Substitutions in a minibinder directed at an anti-sigma factor antagonist

The target is an anti-sigma factor antagonist from Cerasicoccus, possibly a single domain of the full protein. Its site is largely helical, with hydrophobic side chains lying among polar and charged ones. The binder has 67 residues and three helices. All structures and outcomes here come from computer models of the interface, with nothing measured.

Target sequence: MELKVIRADDEVSHIALIGRMDHNGVSVVELKFLASTASRHKPTIVDMSEVTFVVSLGIRMLLGAAKSLQAQGCKIALVKTQPLVAETLRLAKLDQIFVLADTEEEALEKILAK

Starting binder: SNRMKRLLRAMKPVFDELPVETLLIWYNADDDGGDEDDDDEEEAAEAEQIIDSILAKYDKVLAKYLQ

Predicted complex (target, then binder):
Amino acid sequence: MELKVIRADDEVSHIALIGRMDHNGVSVVELKFLASTASRHKPTIVDMSEVTFVVSLGIRMLLGAAKSLQAQGCKIALVKTQPLVAETLRLAKLDQIFVLADTEEEALEKILAK
Amino acid sequence: SNRMKRLLRAMKPVFDELPVETLLIWYNADDDGGDEDDDDEEEAAEAEQIIDSILAKYDKVLAKYLQ
């Protein structure tokens, strides 16, 4: 699994995750993921368009970032989740935690709204 | 696809065991800034255990469908 930083400024953290969020994939990216998201204390967008699969460890990584950001008053959005991943998140009621958005523009609007 | 539908159908009863309230208790808990004798910390730990149990069941469902 790869992580790309799209935007990291005073207003927003925006990254993309690429590949499978399985045990090996999460282990490779987890430190960089937290440093690029939770540790920046900014409204955060995670592009999920290239994520094909998520195991429990991947869900835990996303939830850990969401909880840490929430403690700083910041929201996290997941953008362009593929159908299986999106339905998994909704079944798990994680749409109560994450902003789920179809576009970057929608995500920005929702995570910056207050 | 029919395979994706079967997987989602198998996941539903697992995640139905996770109350929204449990998830929100865990999410909103303040682990390190709280009071010394705070029932919220114990409640958050219990919520986390429930979440972990459900995620473990999810992994078992995935393993069955990925064989």

Each step makes several substitutions in the template, the best binder so far, and is compared with it.

The first step, L55I, D59L and L62M in helix 3, ranks far lower and yields no reliable model of the complex. In the template, L55 lies against target S56, I59 and R60, D59 hydrogen-bonds to target S56, and L62 meets target F53 and V55. Leucine cannot make the side-chain hydrogen bonds of aspartate, which may contribute.

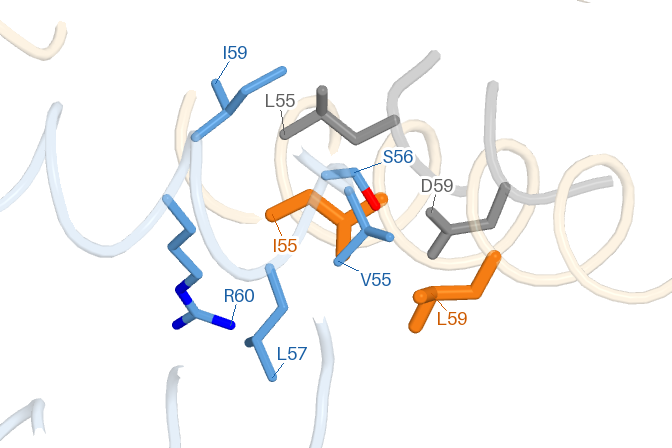
L55I and D59L near target S56, I59 and R60, with old side chains gray, new ones orange and target residues blue. The close-ups each come from a single predicted structure, whose polar contacts are dashed; the description keeps to bonds found in a majority of the models.

A10K, V20L, Y27W and E36M are predicted to improve binding, and this variant becomes the template. In helix 2, the longer L20 reaches target Q96 as well as K93. W27 covers target A66, K67, Q70 and I97 as tyrosine did and adds backbone hydrogen bonds to K67 and Q70, while binder N28 loses its bond to Q70. Positions 10 and 36 have no regular contact, so a closer fit of helix 2 is the likelier explanation.

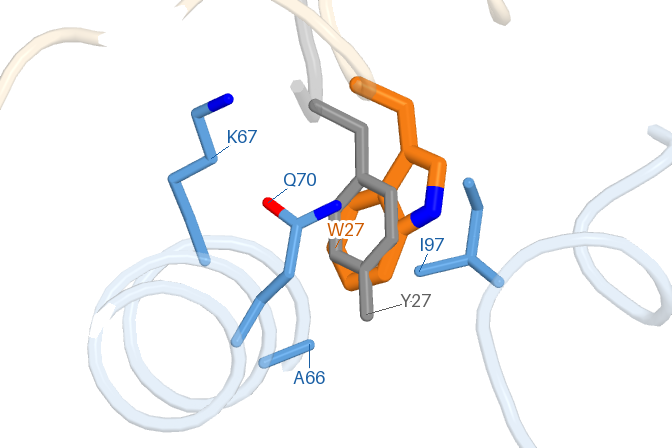
Y27W beside target A66, K67, Q70 and I97.

With L7A, L20Q and D59E, the modelled interaction gets much weaker. Alanine in helix 1 is too short to reach target L84. Q20 hydrogen-bonds to target Q96 but leaves K93, and E59 still bonds to target S56 but fits less closely against it. Lost packing may outweigh the added polar contact.

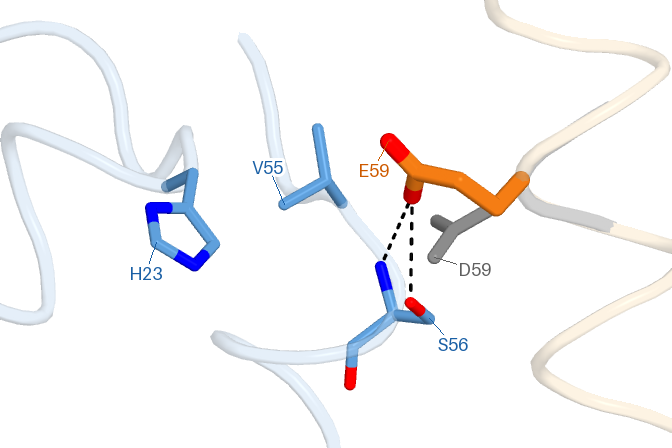
D59E near target H23, V55 and S56.

L8V, L55F and D59E also rank far lower. The smaller V8 keeps target E87 but loses L84, while F55 and E59 retain their predecessors' partners. Binder F15 and Y58 lose target T88 and I59, respectively, suggesting that the altered side chains disturb neighboring packing.

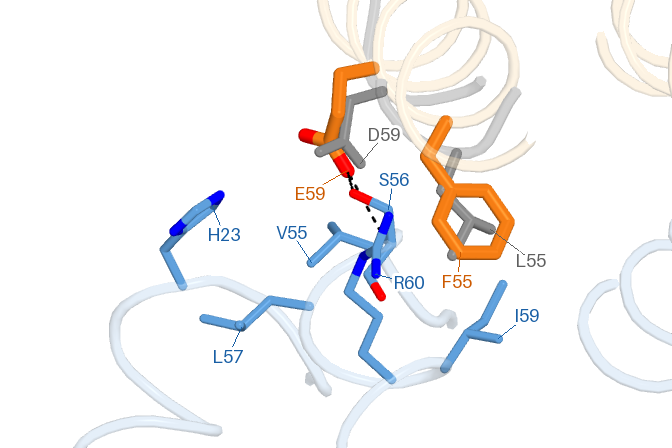
L55F and D59E near target S56, I59 and R60.

The predicted effect of D52N, L55A and L62K is strongly negative, and the binder cannot be placed reliably. Asparagine gives up the salt bridge from binder D52 to target R60, alanine removes most of the side chain facing target I59, and lysine brings a charge to the position beside hydrophobic target V55. Any of these could be responsible.

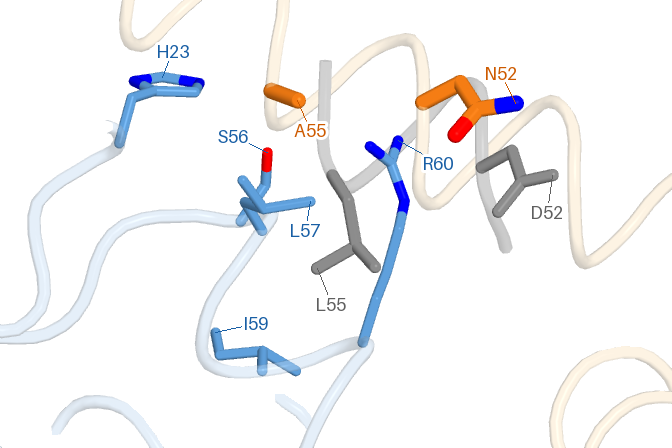
L55A and D52N near target S56, I59 and R60, with the variant laid onto the earlier design's pose.

A variant carrying L20V, W27P and D31E is predicted to bind far worse. V20 keeps its partners, and E31 loses only a marginal contact in the loop. P27, however, just grazes target K67, where tryptophan covered a broad surface, and binder A29 loses its backbone bond to K67. Proline lacks an amide hydrogen and may also distort the end of helix 2.

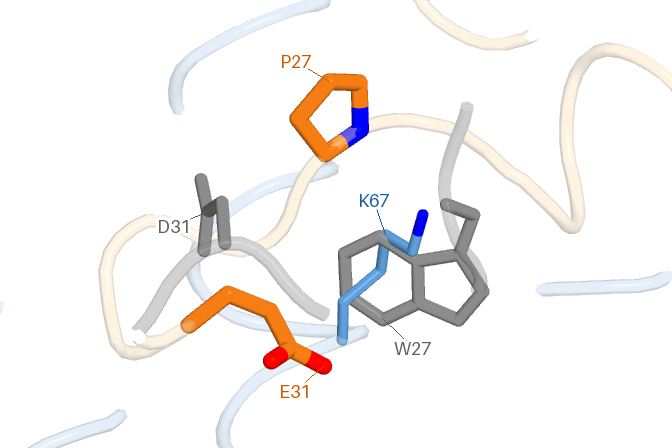
W27P and D31E near target K67, with the old binder laid onto the new pose.

L23W, A29Q and D32F leave the ranking essentially unchanged, so the template stays. W23 retains target L94 and I97, exchanges K93 for L63 and hydrogen-bonds to the backbone of A92. Q29 preserves the backbone bond to target K67, and F32 finds no regular partner. There seems to be room for a large ring at position 23, although nearby losses at target T88 and I59 may offset any gain.

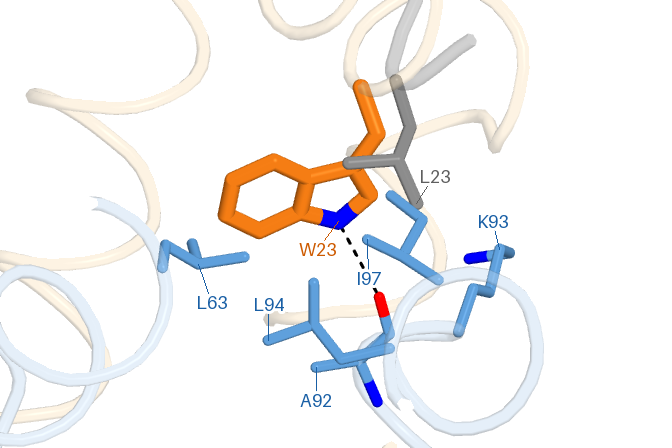
L23W among target L63, A92, K93, L94 and I97.

M4W, D16N and A29V are predicted to impair binding severely. W4 meets target P83 and L84 as methionine did, and position 16 remains marginal to target K93. V29 loses the backbone bond to target K67, perhaps because a beta-branched residue alters the loop. These modest contact changes do not explain the size of the decline.

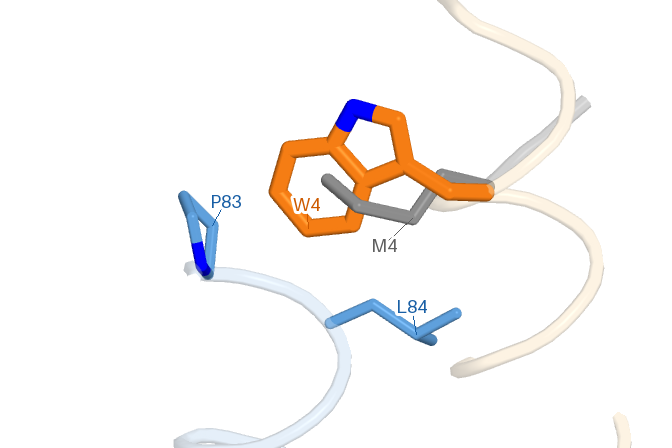
M4W against target P83 and L84.

D30P, D31A and E48D rank higher and are carried forward in a new template. Where E48 had no regular contact, the shorter D48 in helix 3 forms a salt bridge and a backbone hydrogen bond with target R60. In the loop, A31 settles against target K67, while P30 makes no regular contact. Both new contacts could help, as could a stiffer, less acidic loop.

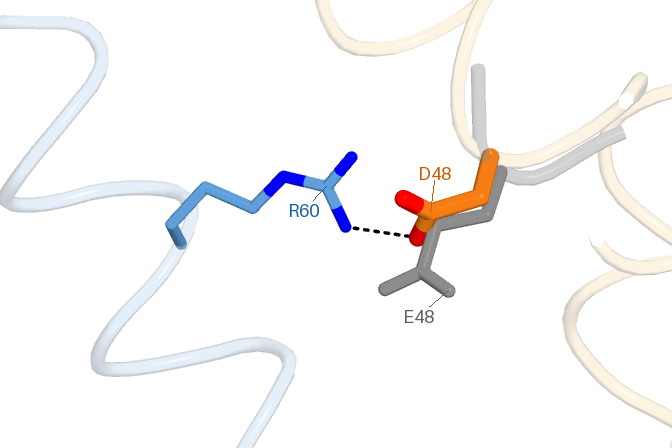
E48D beside target R60.

With M11A, T22A and D38E, the modelled interaction gets weaker. Positions 22 and 38 have no consistent partner before or after. Shortening M11 in helix 1 removes its contact with target T88, the most plausible cause, even though binder L62 regains target F53.

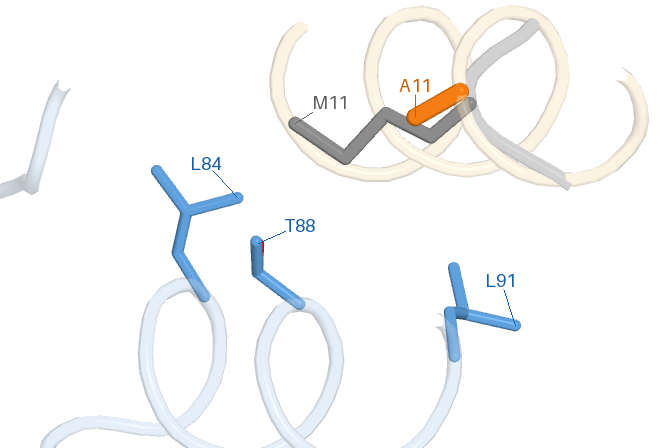
M11A near target L84, T88 and L91.

L8M, N28E, I51R and Y58F rank far lower, with no dependable model of the complex. Template Y58 in helix 3 rests on target V55, I59 and T88 and hydrogen-bonds to the backbone of V54, a bond that needs the hydroxyl phenylalanine lacks. R51 may also repel target R60. The parts played by M8, at target L84 and E87, and by the peripheral E28 cannot be separated from these.

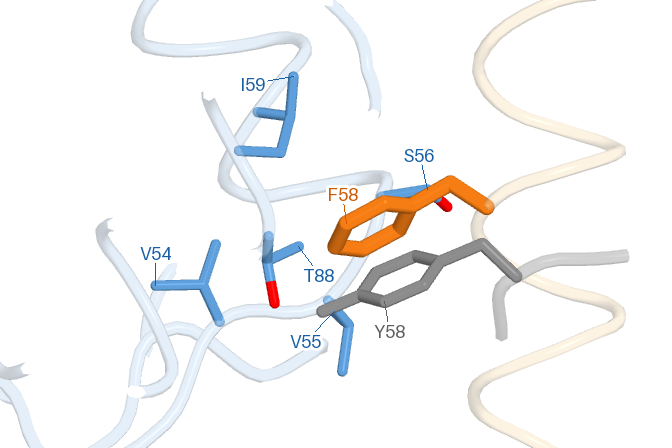
Y58F near target V54, V55, I59 and T88.

M11Y, L23Y, D52Q and D59H are predicted to impair binding greatly, again leaving the placement uncertain. Two acids are lost, those that engage target R60 and S56. Rigid polar rings also replace the aliphatic side chains at target T88 and at L94 and I97. Since position 23 accommodated tryptophan, bulk there seems an unlikely sole cause.

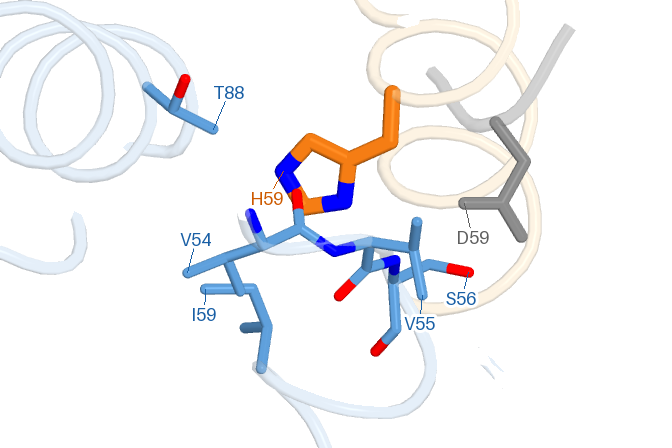
D59H near target V54, V55 and S56.

The predicted effect of L8H, F15Y, A29S and L55G is negative. H8 hydrogen-bonds to target E87 and trades L84 for L91, Y15 keeps target L91 and A92 but loses T88, and S29 adds a hydrogen bond to target K67. Without a side chain, G55 only brushes target S56 and leaves I59 and R60. The complex still forms in the model, but the new polar bonds apparently fail to make up for lost packing.

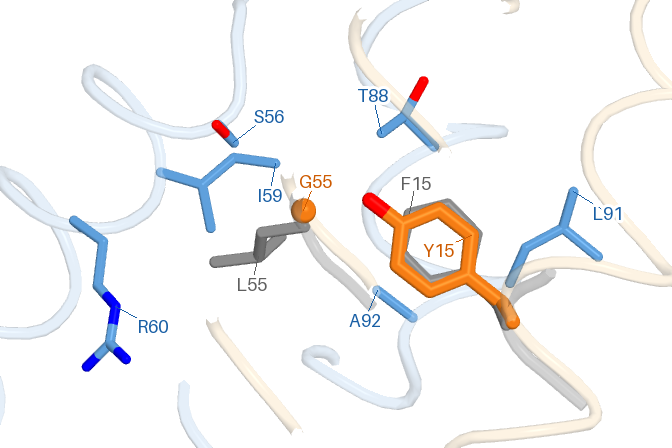
F15Y and L55G near target S56, I59, R60, T88, L91 and A92.

L7F, A29S and Y58E are predicted to bind far worse, and no reliable arrangement emerges. F7 enlarges the side chain facing target L84, while S29 was compatible with a modelled complex in the previous step. Y58E is the leading suspect, because it replaces an aromatic ring with a charge beside hydrophobic target V55 and I59.

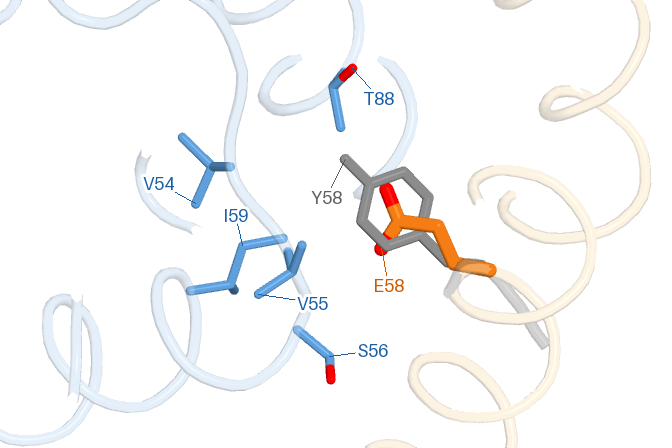
Y58E near target V54, V55, I59 and T88, with the variant laid onto the earlier design's pose.

L7F, L20V, W27P and D39E rank far lower. F7 still meets target L84, which supports the suspicion that Y58E displaced the binder in the previous step. V20 loses target Q96, P27 has no regular contact, and position 39 remains uninvolved. Binder F15 and L18 also lose their backbone bonds to target K93, so the disruption appears to spread beyond helix 2.

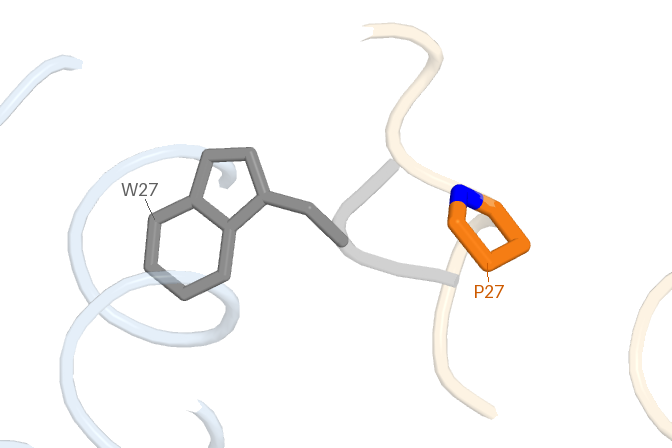
W27P, with the old binder laid onto the new pose and no target residue close enough to be drawn.

W27Y, A31E and D48N have little predicted effect, and the template is retained. Y27 covers the same target surface without the backbone bonds, while binder N28 regains its bond to target Q70. E31 touches target K67 and S68, and N48 hydrogen-bonds to target R60 in place of the salt bridge. Neither tryptophan at 27 nor a charge at 48 appears essential in this combination.

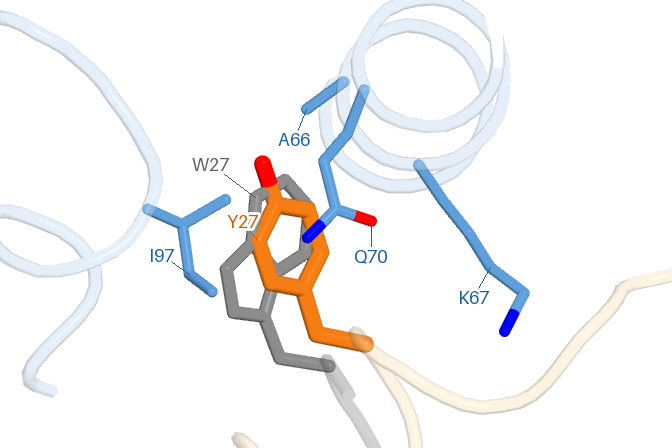
W27Y beside target A66, K67, Q70 and I97.

With F15R, W26Y, A29V and L55G, the modelled interaction gets far weaker and the binder has no well-defined position. Arginine replaces the ring against target T88, L91 and A92, and tyrosine offers less surface than W26 to target L63 and K67. V29 and G55 each lost contacts in earlier variants. The damage may be cumulative across all three helices.

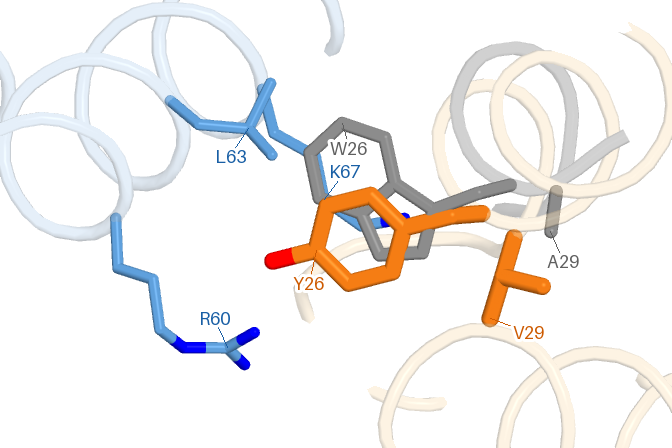
W26Y and A29V near target R60, L63 and K67.

W27Y, I51Y and D52Q rank far lower. Y27 keeps the same target partners, and Y51 reaches target L63. Q52 hydrogen-bonds to target R60 but cannot form a salt bridge, and binder D48 loses its backbone bond to that arginine. As W27Y was tolerated earlier, the likelier causes are the missing charge at 52 or the added bulk at 51.

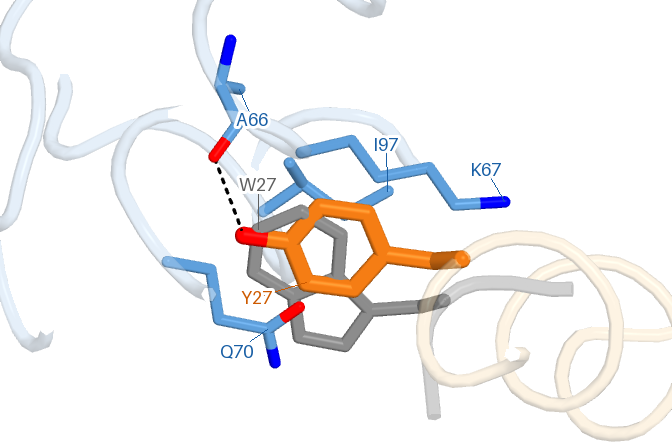
W27Y near target A66, K67, Q70 and I97.

The best design overall ranks higher than the start and has a confidently modelled interface. It carries A10K, V20L, Y27W and E36M from the second step and D30P, D31A and E48D from the ninth.

Final binder: SNRMKRLLRKMKPVFDELPLETLLIWWNAPADGGDMDDDDEEEAAEADQIIDSILAKYDKVLAKYLQ

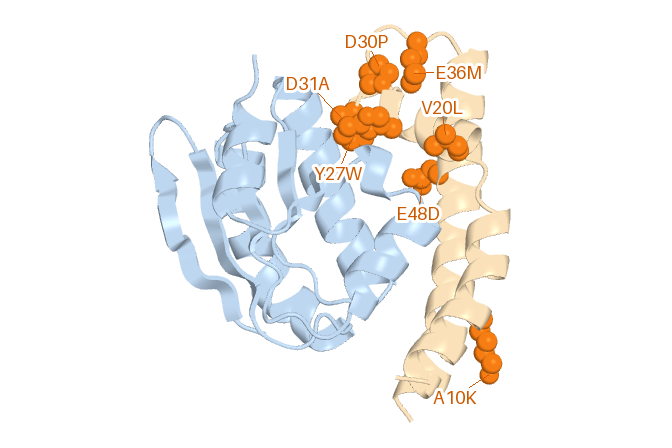
The final complex, with the target pale blue, the binder pale orange and side chains that differ from the start shown as orange spheres.

The predictions favor a binder that combines hydrophobic cover with well-placed acids, although no substitution was tested alone. In helix 1, they favor L7 and L8 against target L84, M11 against T88, and F15 against L91 and A92. In helix 2, they favor leucine at 20 by target K93 and Q96, leucine or tryptophan at 23 by L94 and I97, W26 by L63, and tryptophan or tyrosine at 27 across A66, K67, Q70 and I97. The following loop should keep the backbone bond from position 29 to target K67.

Helix 3 appears least tolerant: every variant altering D52, L55, Y58 or D59 ranks lower. The models favor aspartate at 52 for target R60, supported by aspartate or asparagine at 48, leucine at 55 against I59, tyrosine at 58 for the V54 backbone, and aspartate at 59 for S56. They disfavor proline at 27, valine at 29, shortening the hydrophobic contact residues, and replacing the rings at 15 or 58 with charged side chains.